Scientist: The target is a bacterial DUF3291 domain-containing protein: MSYISITGLKPKGIIGFFRFWRFAIPSFEQAKKAKGIQFCEVKRIQGHQCTLTVWESRDAMLDFMRSGVHLKAMKSFRRIATGRTFGYESESIPTWAEAFKLLQEKGKYY
The starting binder is a nanobody, numbered sequentially along its chain: QVQLVESGGGLVQAGGSLRLSCAASGISISFFSMAWYRQDPGKQRALVARIFDDGTIIYDDSVKGRFTISRDNAKNTVHLQMNSLKPEDTAVYYCNAIGSESRKRYWGQGTQVTVSS

Backbone model:
């Protein structure tokens, strides 16, 4: 059973916008090569920088979330962006409309 | 109608080689990540190797250095070269496709690989 992870970040102001991209690029490149990754896509929706990833397992996703590059990015994002995340098990990859709705309705702030 | 057809399985002695092929129809694999999975009796399918549409490759640790995944977009095929085969490589091997735009998943019907001691 695949694990779906949806994240949305909204940068804080103009300074947050520029600082956001300094950390986002390395974290996204790490996700594209992460053990257990099946699908990785990003899209800007209503001012949110959204990421959709699909993993072989929840454990594979958690291993990525705990990695050094991703952990450093997350600490920096809290200072420069507000963020929500939602994950669930499914074999069906959501459309961006479905993913953004799930994020808005069930996403947890971090 | 999308179809993934595996071939190249069979019986081989330990230390031998096999080359699995997956022929796709109804899709252009150039827009898909392609993968090989294995299934042992009573277990869920497990990833063996994946090759993304941008050429990035991931292997399971147990096959690194022995197996090579490759794609031929012009022939619409993906391959798994299996070298230094061990009895524990015995399984049914499935071709898998995930569309980056379509988000659709497709599976082949599988090909048996049997490695004897």
């Amino acid at each position: 059973m695949s694990y779906i992870s949806i994240t949305g970040l909204k940068p804080k102001g103009i300074i947050g916008f520029f600082r956001f991209w300094r950390f986002a690029i390395p974290s996204f490149e790490q996700a594209k090569k992460a053990k257990g990754i099946q699908f990785c896509e990003v899209k800007r929706i209503q001012g949110h920088q959204c990421t959709l990833t699909v993993w072989e397992s929840r454990d594979a996703m958690l291993d990525f979330m705990r990695s050094g590059v991703h952990l450093k990015a997350m600490k920096s994002f809290r200072r420069i962006a507000t963020g929500r995340t939602f994950g669930y098990e499914s074999e069906s990859i959501p459309t961006w409309a479905e993913a953004f709705k799930l994020l808005q309705e069930k996403g947890k702030y971090y | 109608q999308v179809q993934l057809v595996e071939s190249g399985g069979g019986l081989v002695q330990a230390g031998g080689s096999l080359r699995l092929s997956c022929a796709a129809s109804g899709i252009s694999i150039s827009f898909f990540s392609m993968a090989w999975y294995r299934q042992d009796p009573g277990k869920q399918r497990a990833l063996v190797a994946r090759i993304f549409d941008d050429g990035t490759i991931i292997y399971d640790d147990s096959v690194k250095g022995r197996f090579t995944i490759s794609r031929d977009n012009a022939k619409n095929t993906v391959h798994l070269q299996m070298n230094s085969l061990k009895p524990e490589d015995t399984a049914v091997y499935y071709c898998n496709a995930i569309g980056s735009e379509s988000r659709k998943r497709y599976w082949g019907q599988g090909t048996q690989v049997t490695v004897s001691s």
Where do they meet?

Colleague: The site covers the target's strand residues Ser2, Gln38, Phe39 and Glu41, loop residues Ile37, Glu56 and Glu91 to Thr95, and helical Lys32. The binder reaches it through framework Tyr37, through Arg50, Phe52 and Asp54 in CDR2, and through Arg103 and Arg105 in CDR3. All structures and binding effects here are computed predictions, not experimental measurements. Each mutant is compared with the parent, the best design so far.

Scientist: What does Thr56Ser+Arg105Phe do to the binder?

Colleague: The predicted effect is negative. Arg105 hydrogen-bonds to the target's Ser2, Gln38 and Glu91 backbone, and forms a salt bridge with Glu91. Phenylalanine replaces those bonds with packing against Ser2, Val54 and Glu91 to Ile93. In CDR2, Ser56 gives up threonine's faint touch on the target's Lys32 and Lys33, and the binder's Arg50 loses its salt bridge to target Glu56. The new packing may not repay the lost polar bonds.

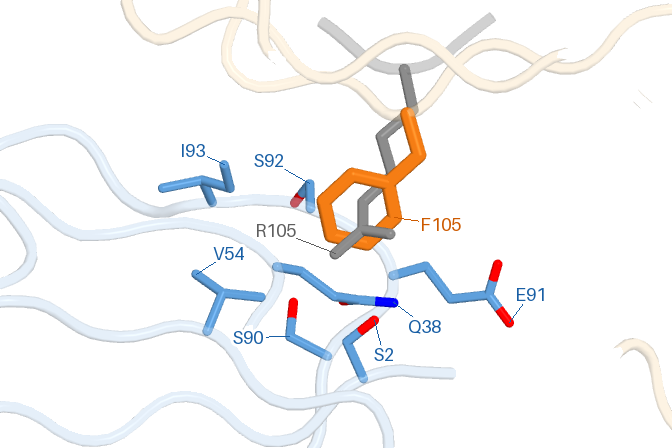
Arg105Phe near the target's Ser2, Gln38 and Glu91, with the old side chain gray, the new one orange and target residues blue. Only one of the repeated predictions is pictured each time, with dashes for its possible hydrogen bonds; a bond that most other predictions lack is treated as absent in the text.

Scientist: And Arg50Asn+Ser100Tyr?

Colleague: Its predicted effect is negative too. Arg50 lies against the target's Gln38 and pairs with Glu56, whereas the shorter, neutral asparagine only grazes Ile37 and Gln38. The binder's Tyr37 also lets go of Glu56. In CDR3, Tyr100 packs against the target's Phe39 and Glu41, which serine hardly reaches, but leaving Glu56 without these partners plausibly costs more.

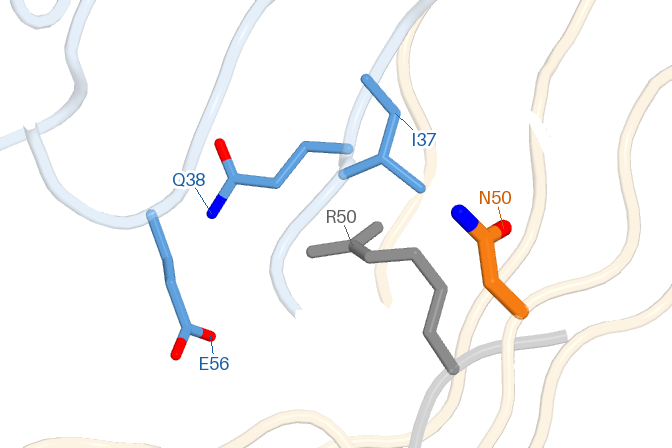
Arg50Asn beside the target's Ile37, Gln38 and Glu56.

Scientist: What about Arg103Tyr alone?

Colleague: The predicted effect is strongly negative. Arg103 forms a salt bridge with the target's Glu41, rests on Ile93 and Thr95, and hydrogen-bonds to the Pro94 backbone. With tyrosine, no reliable complex emerges. A rigid, uncharged ring probably cannot stand in for that flexible, positively charged arm.

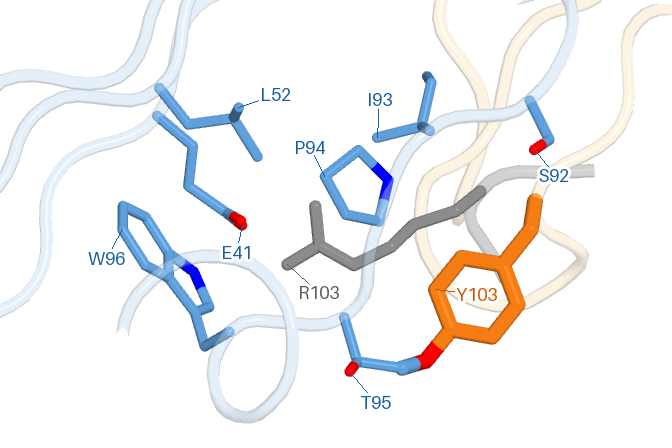
Arg103Tyr among the target's Glu41, Ile93, Pro94 and Thr95.

Scientist: How does Ser28Thr+Ser100Ala+Arg105Phe fare?

Colleague: It has a negative predicted effect. Position 28 in CDR1 makes no lasting contact with either side chain. Ala100 settles against the target's Phe39, and Phe105 again exchanges arginine's bonds for packing around Glu91 to Ile93. That exchange is a possible cause, though the edits are not separated.

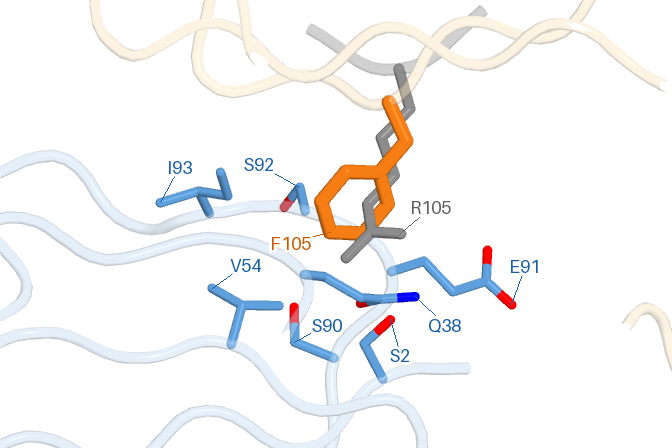
Arg105Phe with the target's Ser2, Val54 and Glu91 to Ile93.

Scientist: Take Ile98Thr+Arg105Ser.

Colleague: Here the predicted effect is strongly negative, and the binder's placement becomes uncertain. Ile98 in CDR3 lightly touches the target's Gln38, Phe39 and Ile93, a largely nonpolar patch that threonine may suit less well. Serine at 105 is presumably too short to reproduce either arginine's bonds or its packing on target Glu91.

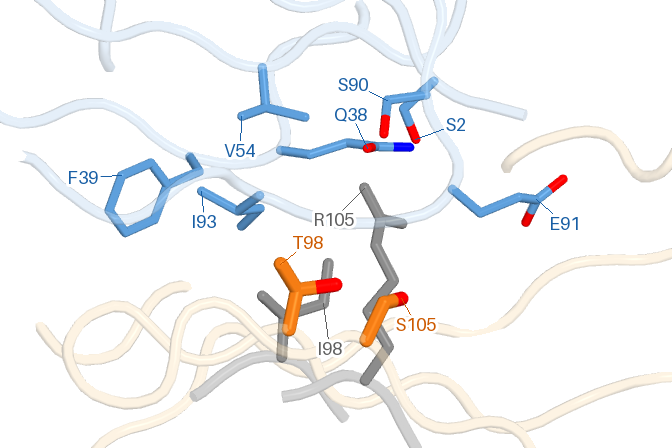
Ile98Thr and Arg105Ser near the target's Gln38, Phe39, Glu91 and Ile93.

Scientist: What happens with Thr56Ser+Lys104Gln+Arg105Phe?

Colleague: The prediction is a large negative effect. Ser56 has no lasting contact, Phe105 trades polar bonds for packing, and the binder's Phe52 slips off target Ile37. Lys104Gln is the only difference from the first mutant, yet it merely takes a side chain with no steady contact to one that brushes target Ser92. The contacts do not explain the size of the drop.

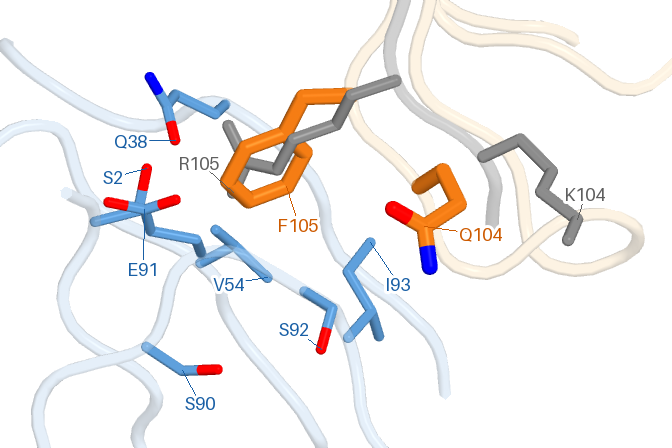
Lys104Gln and Arg105Phe beside the target's Ser2 and Glu91 to Ile93.

Scientist: And Arg50Gly by itself?

Colleague: Strongly negative, in the prediction, with no dependable binding arrangement. Glycine removes both the packing on the target's Gln38 and the charge that pairs with Glu56. It may also loosen the start of CDR2.

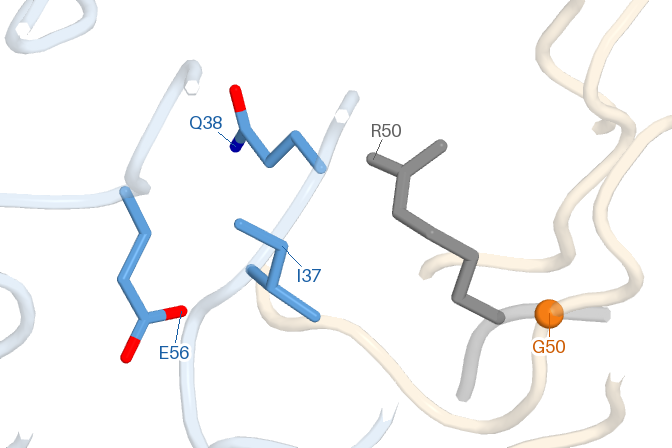
Arg50Gly next to the target's Ile37, Gln38 and Glu56.

Scientist: What of Phe52Leu+Arg105Phe?

Colleague: The predicted effect is negative. Phe52 covers the target's Ile37 and Gln38, while leucine leans on Lys32 instead. The binder's Ser33 gains a hydrogen bond to the target's Gln38 backbone, and Phe105 makes its familiar swap of bonds for packing. Either edit could be responsible.

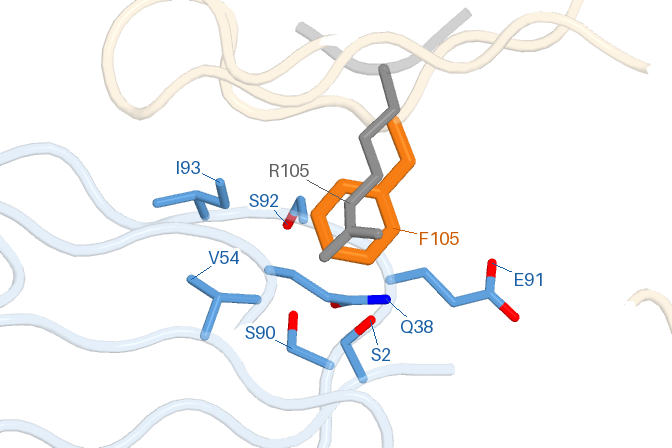
Arg105Phe amid the target's Ser2, Gln38, Val54 and Glu91.

Scientist: How about Arg105Leu?

Colleague: That has a strongly negative predicted effect, and the model cannot place the binder with confidence. Leucine offers nothing to replace arginine's bonds with the target's Ser2, Gln38 and Glu91. Phenylalanine at least keeps a defined complex, perhaps because its broad ring covers more of this surface.

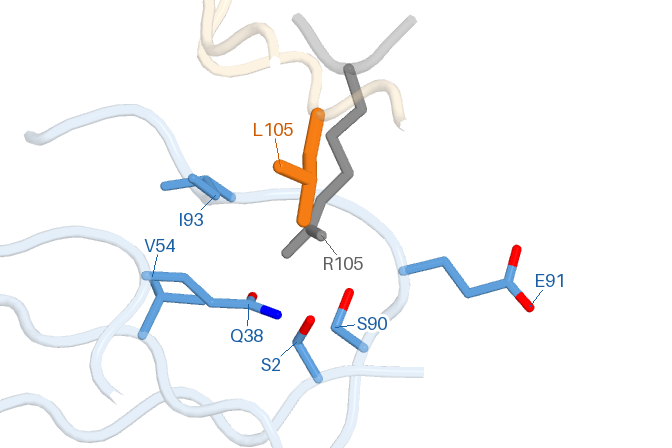
Arg105Leu facing the target's Ser2, Gln38 and Glu91.

Scientist: What does Phe52Leu+Asp53Ile+Ser100Ala give?

Colleague: A positive predicted effect, so this mutant becomes the parent. Leu52 shifts from the target's Ile37 and Gln38 to Lys32, the binder's Ile58 takes up Ile37, and its Ser33 bonds to the Gln38 backbone. Ala100 and Ile98 both pack against target Phe39. Position 53 has no steady contact before or after. Closer nonpolar packing is a reasonable explanation, but no single edit can take the credit.

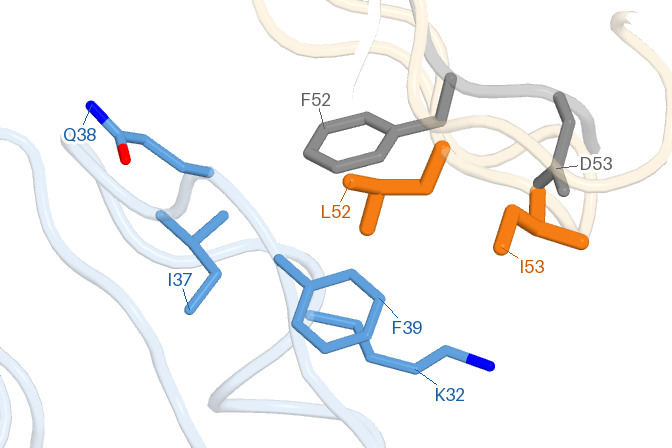
Phe52Leu and Asp53Ile near the target's Lys32, Ile37, Gln38 and Phe39.

Scientist: And Thr56Ser on that parent?

Colleague: The predicted effect is positive, and the edit is carried forward. Threonine only skims the target's Lys32 and Lys33, whereas serine packs against Lys32. Dropping the methyl group may allow a closer approach. Serine makes no such contact in the earlier mutants, so the fit seems to depend on its surroundings.

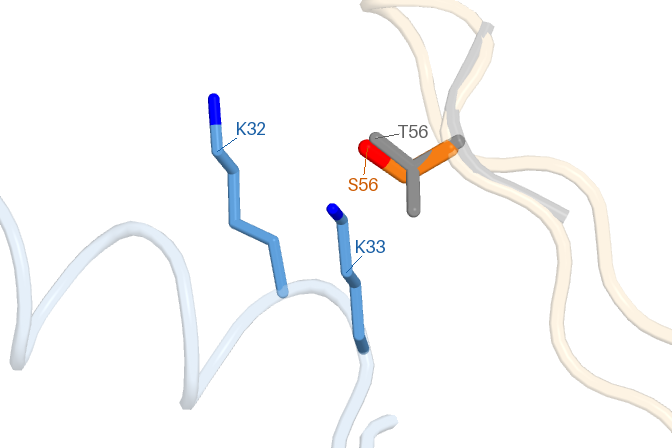
Thr56Ser beside the target's Lys32 and Lys33.

Scientist: What about Leu52Ile+Ile98Tyr?

Colleague: The predicted effect is sharply negative, with no trustworthy complex. In the parent, Leu52 rests on the target's Lys32, and Ile98 on Gln38 and Phe39. Tyrosine may be too bulky for that space, or isoleucine's branching near the backbone may disturb CDR2.

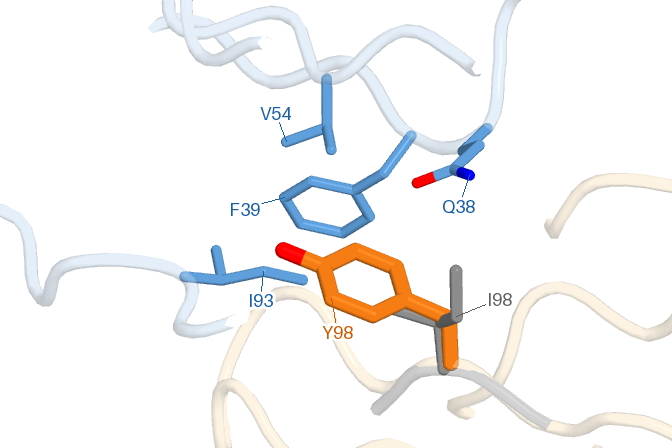
Ile98Tyr laid onto the parent's pose, with the target's Gln38, Phe39 and Ile93.

Scientist: And Ile58Arg+Ile98Val+Ala100Asn?

Colleague: It comes out negative in the prediction, despite several new contacts. Arg58 leaves the target's Ile37 to bond with the Lys33 backbone and lie along Ala34 and Lys35. Val98 keeps target Phe39 but trades Gln38 for Ile93, and Asn100 adds target Leu52 and the Pro94 backbone. Meanwhile the binder's Tyr37 and Arg50 both lose target Glu56, which may outweigh the gains. An arginine among lysines could also be unfavorable.

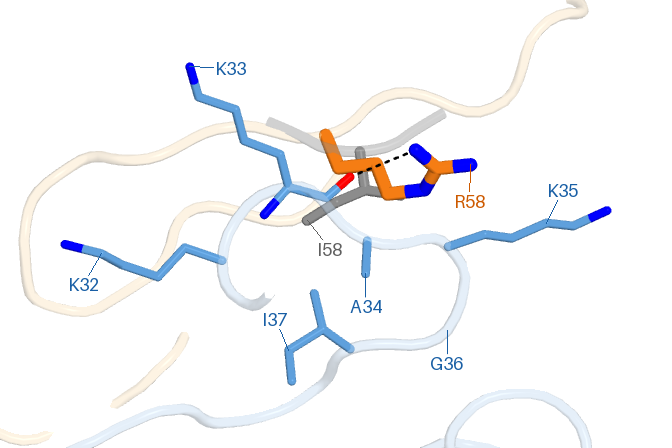
Ile58Arg along the target's Lys33, Ala34, Lys35 and Ile37.

Scientist: How does Arg50Asn+Ser56Arg+Arg103Leu do?

Colleague: Its predicted effect is strongly negative, and the binding mode is left unresolved. The edits remove the arginines that pair with the target's Glu56 and Glu41, and put a large positive side chain where serine meets Lys32. Each change plausibly spoils the charge match.

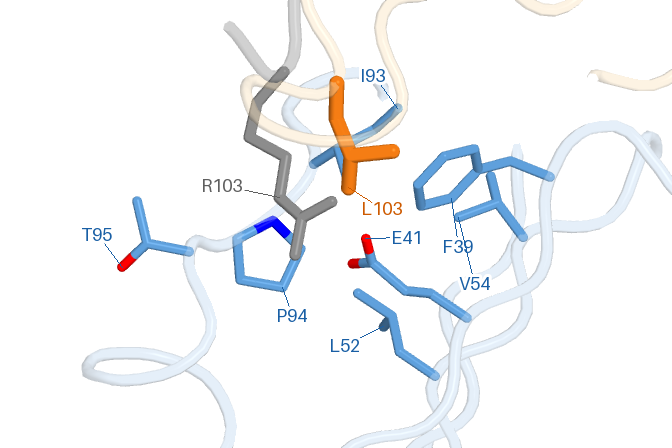
Arg103Leu overlaid on the parent's pose, near the target's Glu41, Ile93 and Pro94.

Scientist: What about Phe32Ala+Arg105Phe?

Colleague: The predicted effect is positive, making this the new parent. Position 32 in the binder's CDR1 has no steady target contact either way. Phe105 gives up arginine's polar bonds and packs on the target's Ser2 and Glu91 to Ile93. The binder's Tyr37 now hydrogen-bonds to target Gln38, while its Ile98 packs on Ile93 and its Arg103 makes a backbone-to-backbone bond there. The binder loses the Ser56 contact with target Lys32 and the salt bridges from Arg50 to target Glu56 and from Asp61 to target Lys35.

Scientist: Why does that differ from the earlier Phe105 mutants?

Colleague: The contacts do not settle it, since the ring sits much as before. Ala32 might let the loops rearrange, or the edits already carried forward might accommodate the ring better.

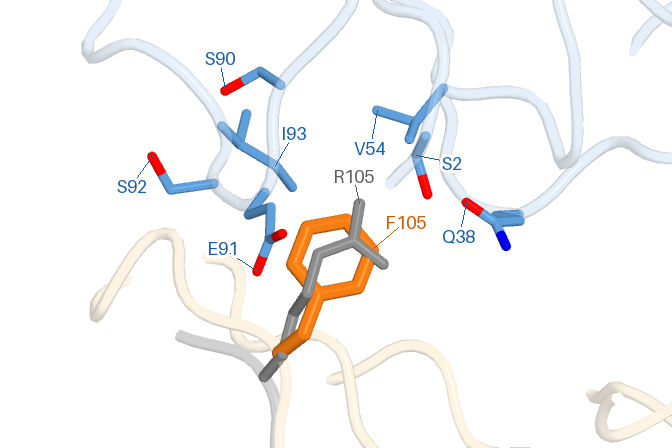
Arg105Phe against the target's Ser2, Glu91, Ser92 and Ile93.

Scientist: And Ser102Thr+Lys104Gln?

Colleague: The predicted effect is neutral, so the parent stays. Neither serine nor threonine at 102 engages the target, and Gln104 adds only a glancing touch on target Ser92. These CDR3 side chains seem peripheral.

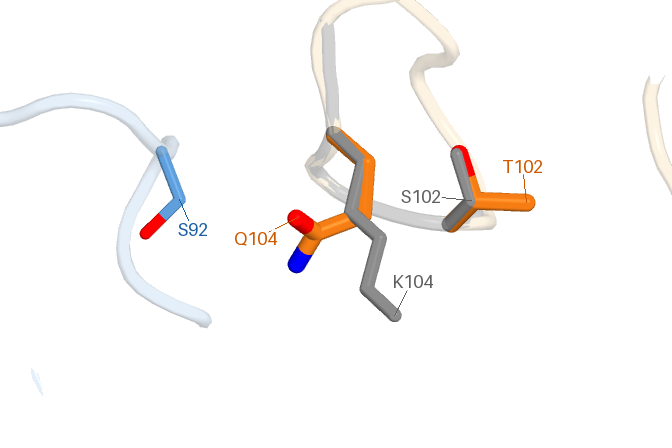
Ser102Thr and Lys104Gln near the target's Ser92.

Scientist: What does Ile29Val do?

Colleague: There is essentially no predicted change, and the edit is not kept. This CDR1 position has no lasting target contact with either residue, so trimming one carbon probably goes unnoticed at the interface.

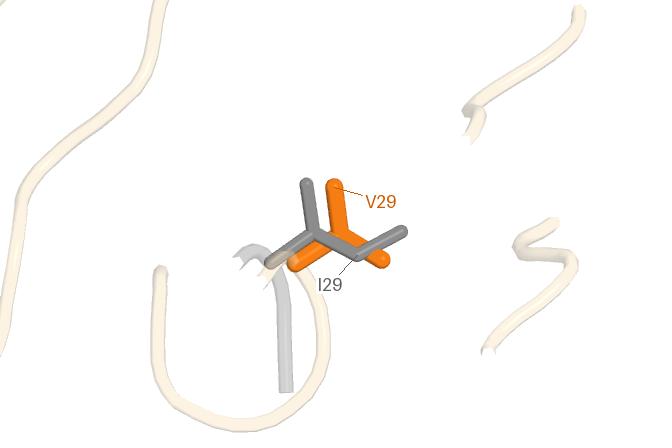
Ile29Val, with no target residue close enough to be drawn.

Scientist: And Arg103Gly?

Colleague: The predicted effect is negative. Glycine keeps the backbone bond to the target's Ile93 but loses the Glu41 salt bridge, the Pro94 hydrogen bond and the packing on Ile93. Farther away, the binder's Tyr37 releases target Glu56 and its Phe105 releases target Ser2. The surviving backbone bond may be why a defined complex remains, while the side chain appears to steady the wider interface.

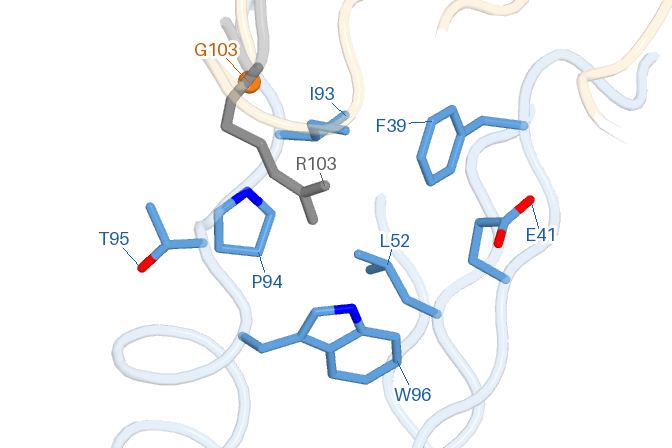
Arg103Gly among the target's Glu41, Ile93 and Pro94.

Scientist: What about Lys104Gln alone?

Colleague: Its predicted effect is neutral, and the parent is unchanged. Lysine has no steady contact, and glutamine just brushes the target's Ser92. The large drop seen with Thr56Ser+Lys104Gln+Arg105Phe therefore seems specific to that combination or that parent.

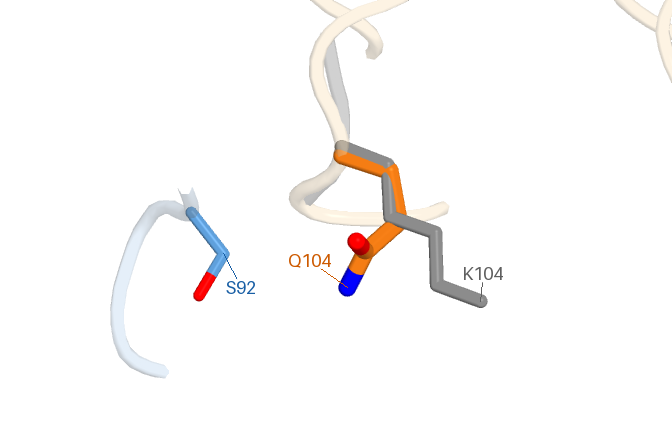
Lys104Gln beside the target's Ser92.

Scientist: Which design is best overall?

Colleague: The one carrying Phe32Ala+Phe52Leu+Asp53Ile+Thr56Ser+Ser100Ala+Arg105Phe. It is predicted to be far better than the start, with a confidently modelled interface. Its sequence is: QVQLVESGGGLVQAGGSLRLSCAASGISISFASMAWYRQDPGKQRALVARILIDGSIIYDDSVKGRFTISRDNAKNTVHLQMNSLKPEDTAVYYCNAIGAESRKFYWGQGTQVTVSS

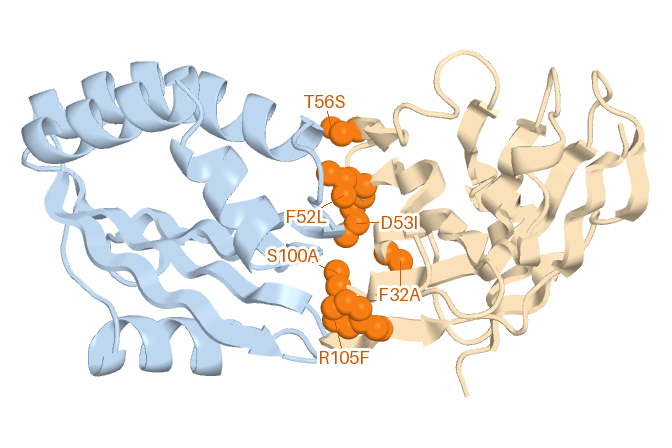
The whole final complex, with the target pale blue, the binder pale orange and side chains that differ from the start as orange spheres.

Scientist: So what does this target want from a binder?

Colleague: The predictions favor compact nonpolar packing held in place by polar anchors. On the binder, keep Arg103 for the target's Glu41, Ile93 and Pro94, and Arg50 against Gln38, although its salt bridge appears dispensable. The best design also uses Tyr37 to bond with target Gln38 and Glu56, and Ser33 with the Gln38 backbone. The binder's Ile53, Ile98 and Ala100 surround target Phe39, its Ile58 covers target Ile37, and its Leu52 and negatively charged Asp54 meet target Lys32. Serine is favored over threonine at nearby binder position 56.

Binder position 105 seems to need a large side chain: arginine for polar bonds, or phenylalanine for packing, the latter favored only alongside Ala32 and the other retained edits. Conservative changes at 29, 102 and 104 matter little in the best design. The predictions argue against replacing Arg50 or Arg103, against leucine at 105, and against combinations that put serine at 105, alter Ile98 or leave the target's Glu56 without a partner.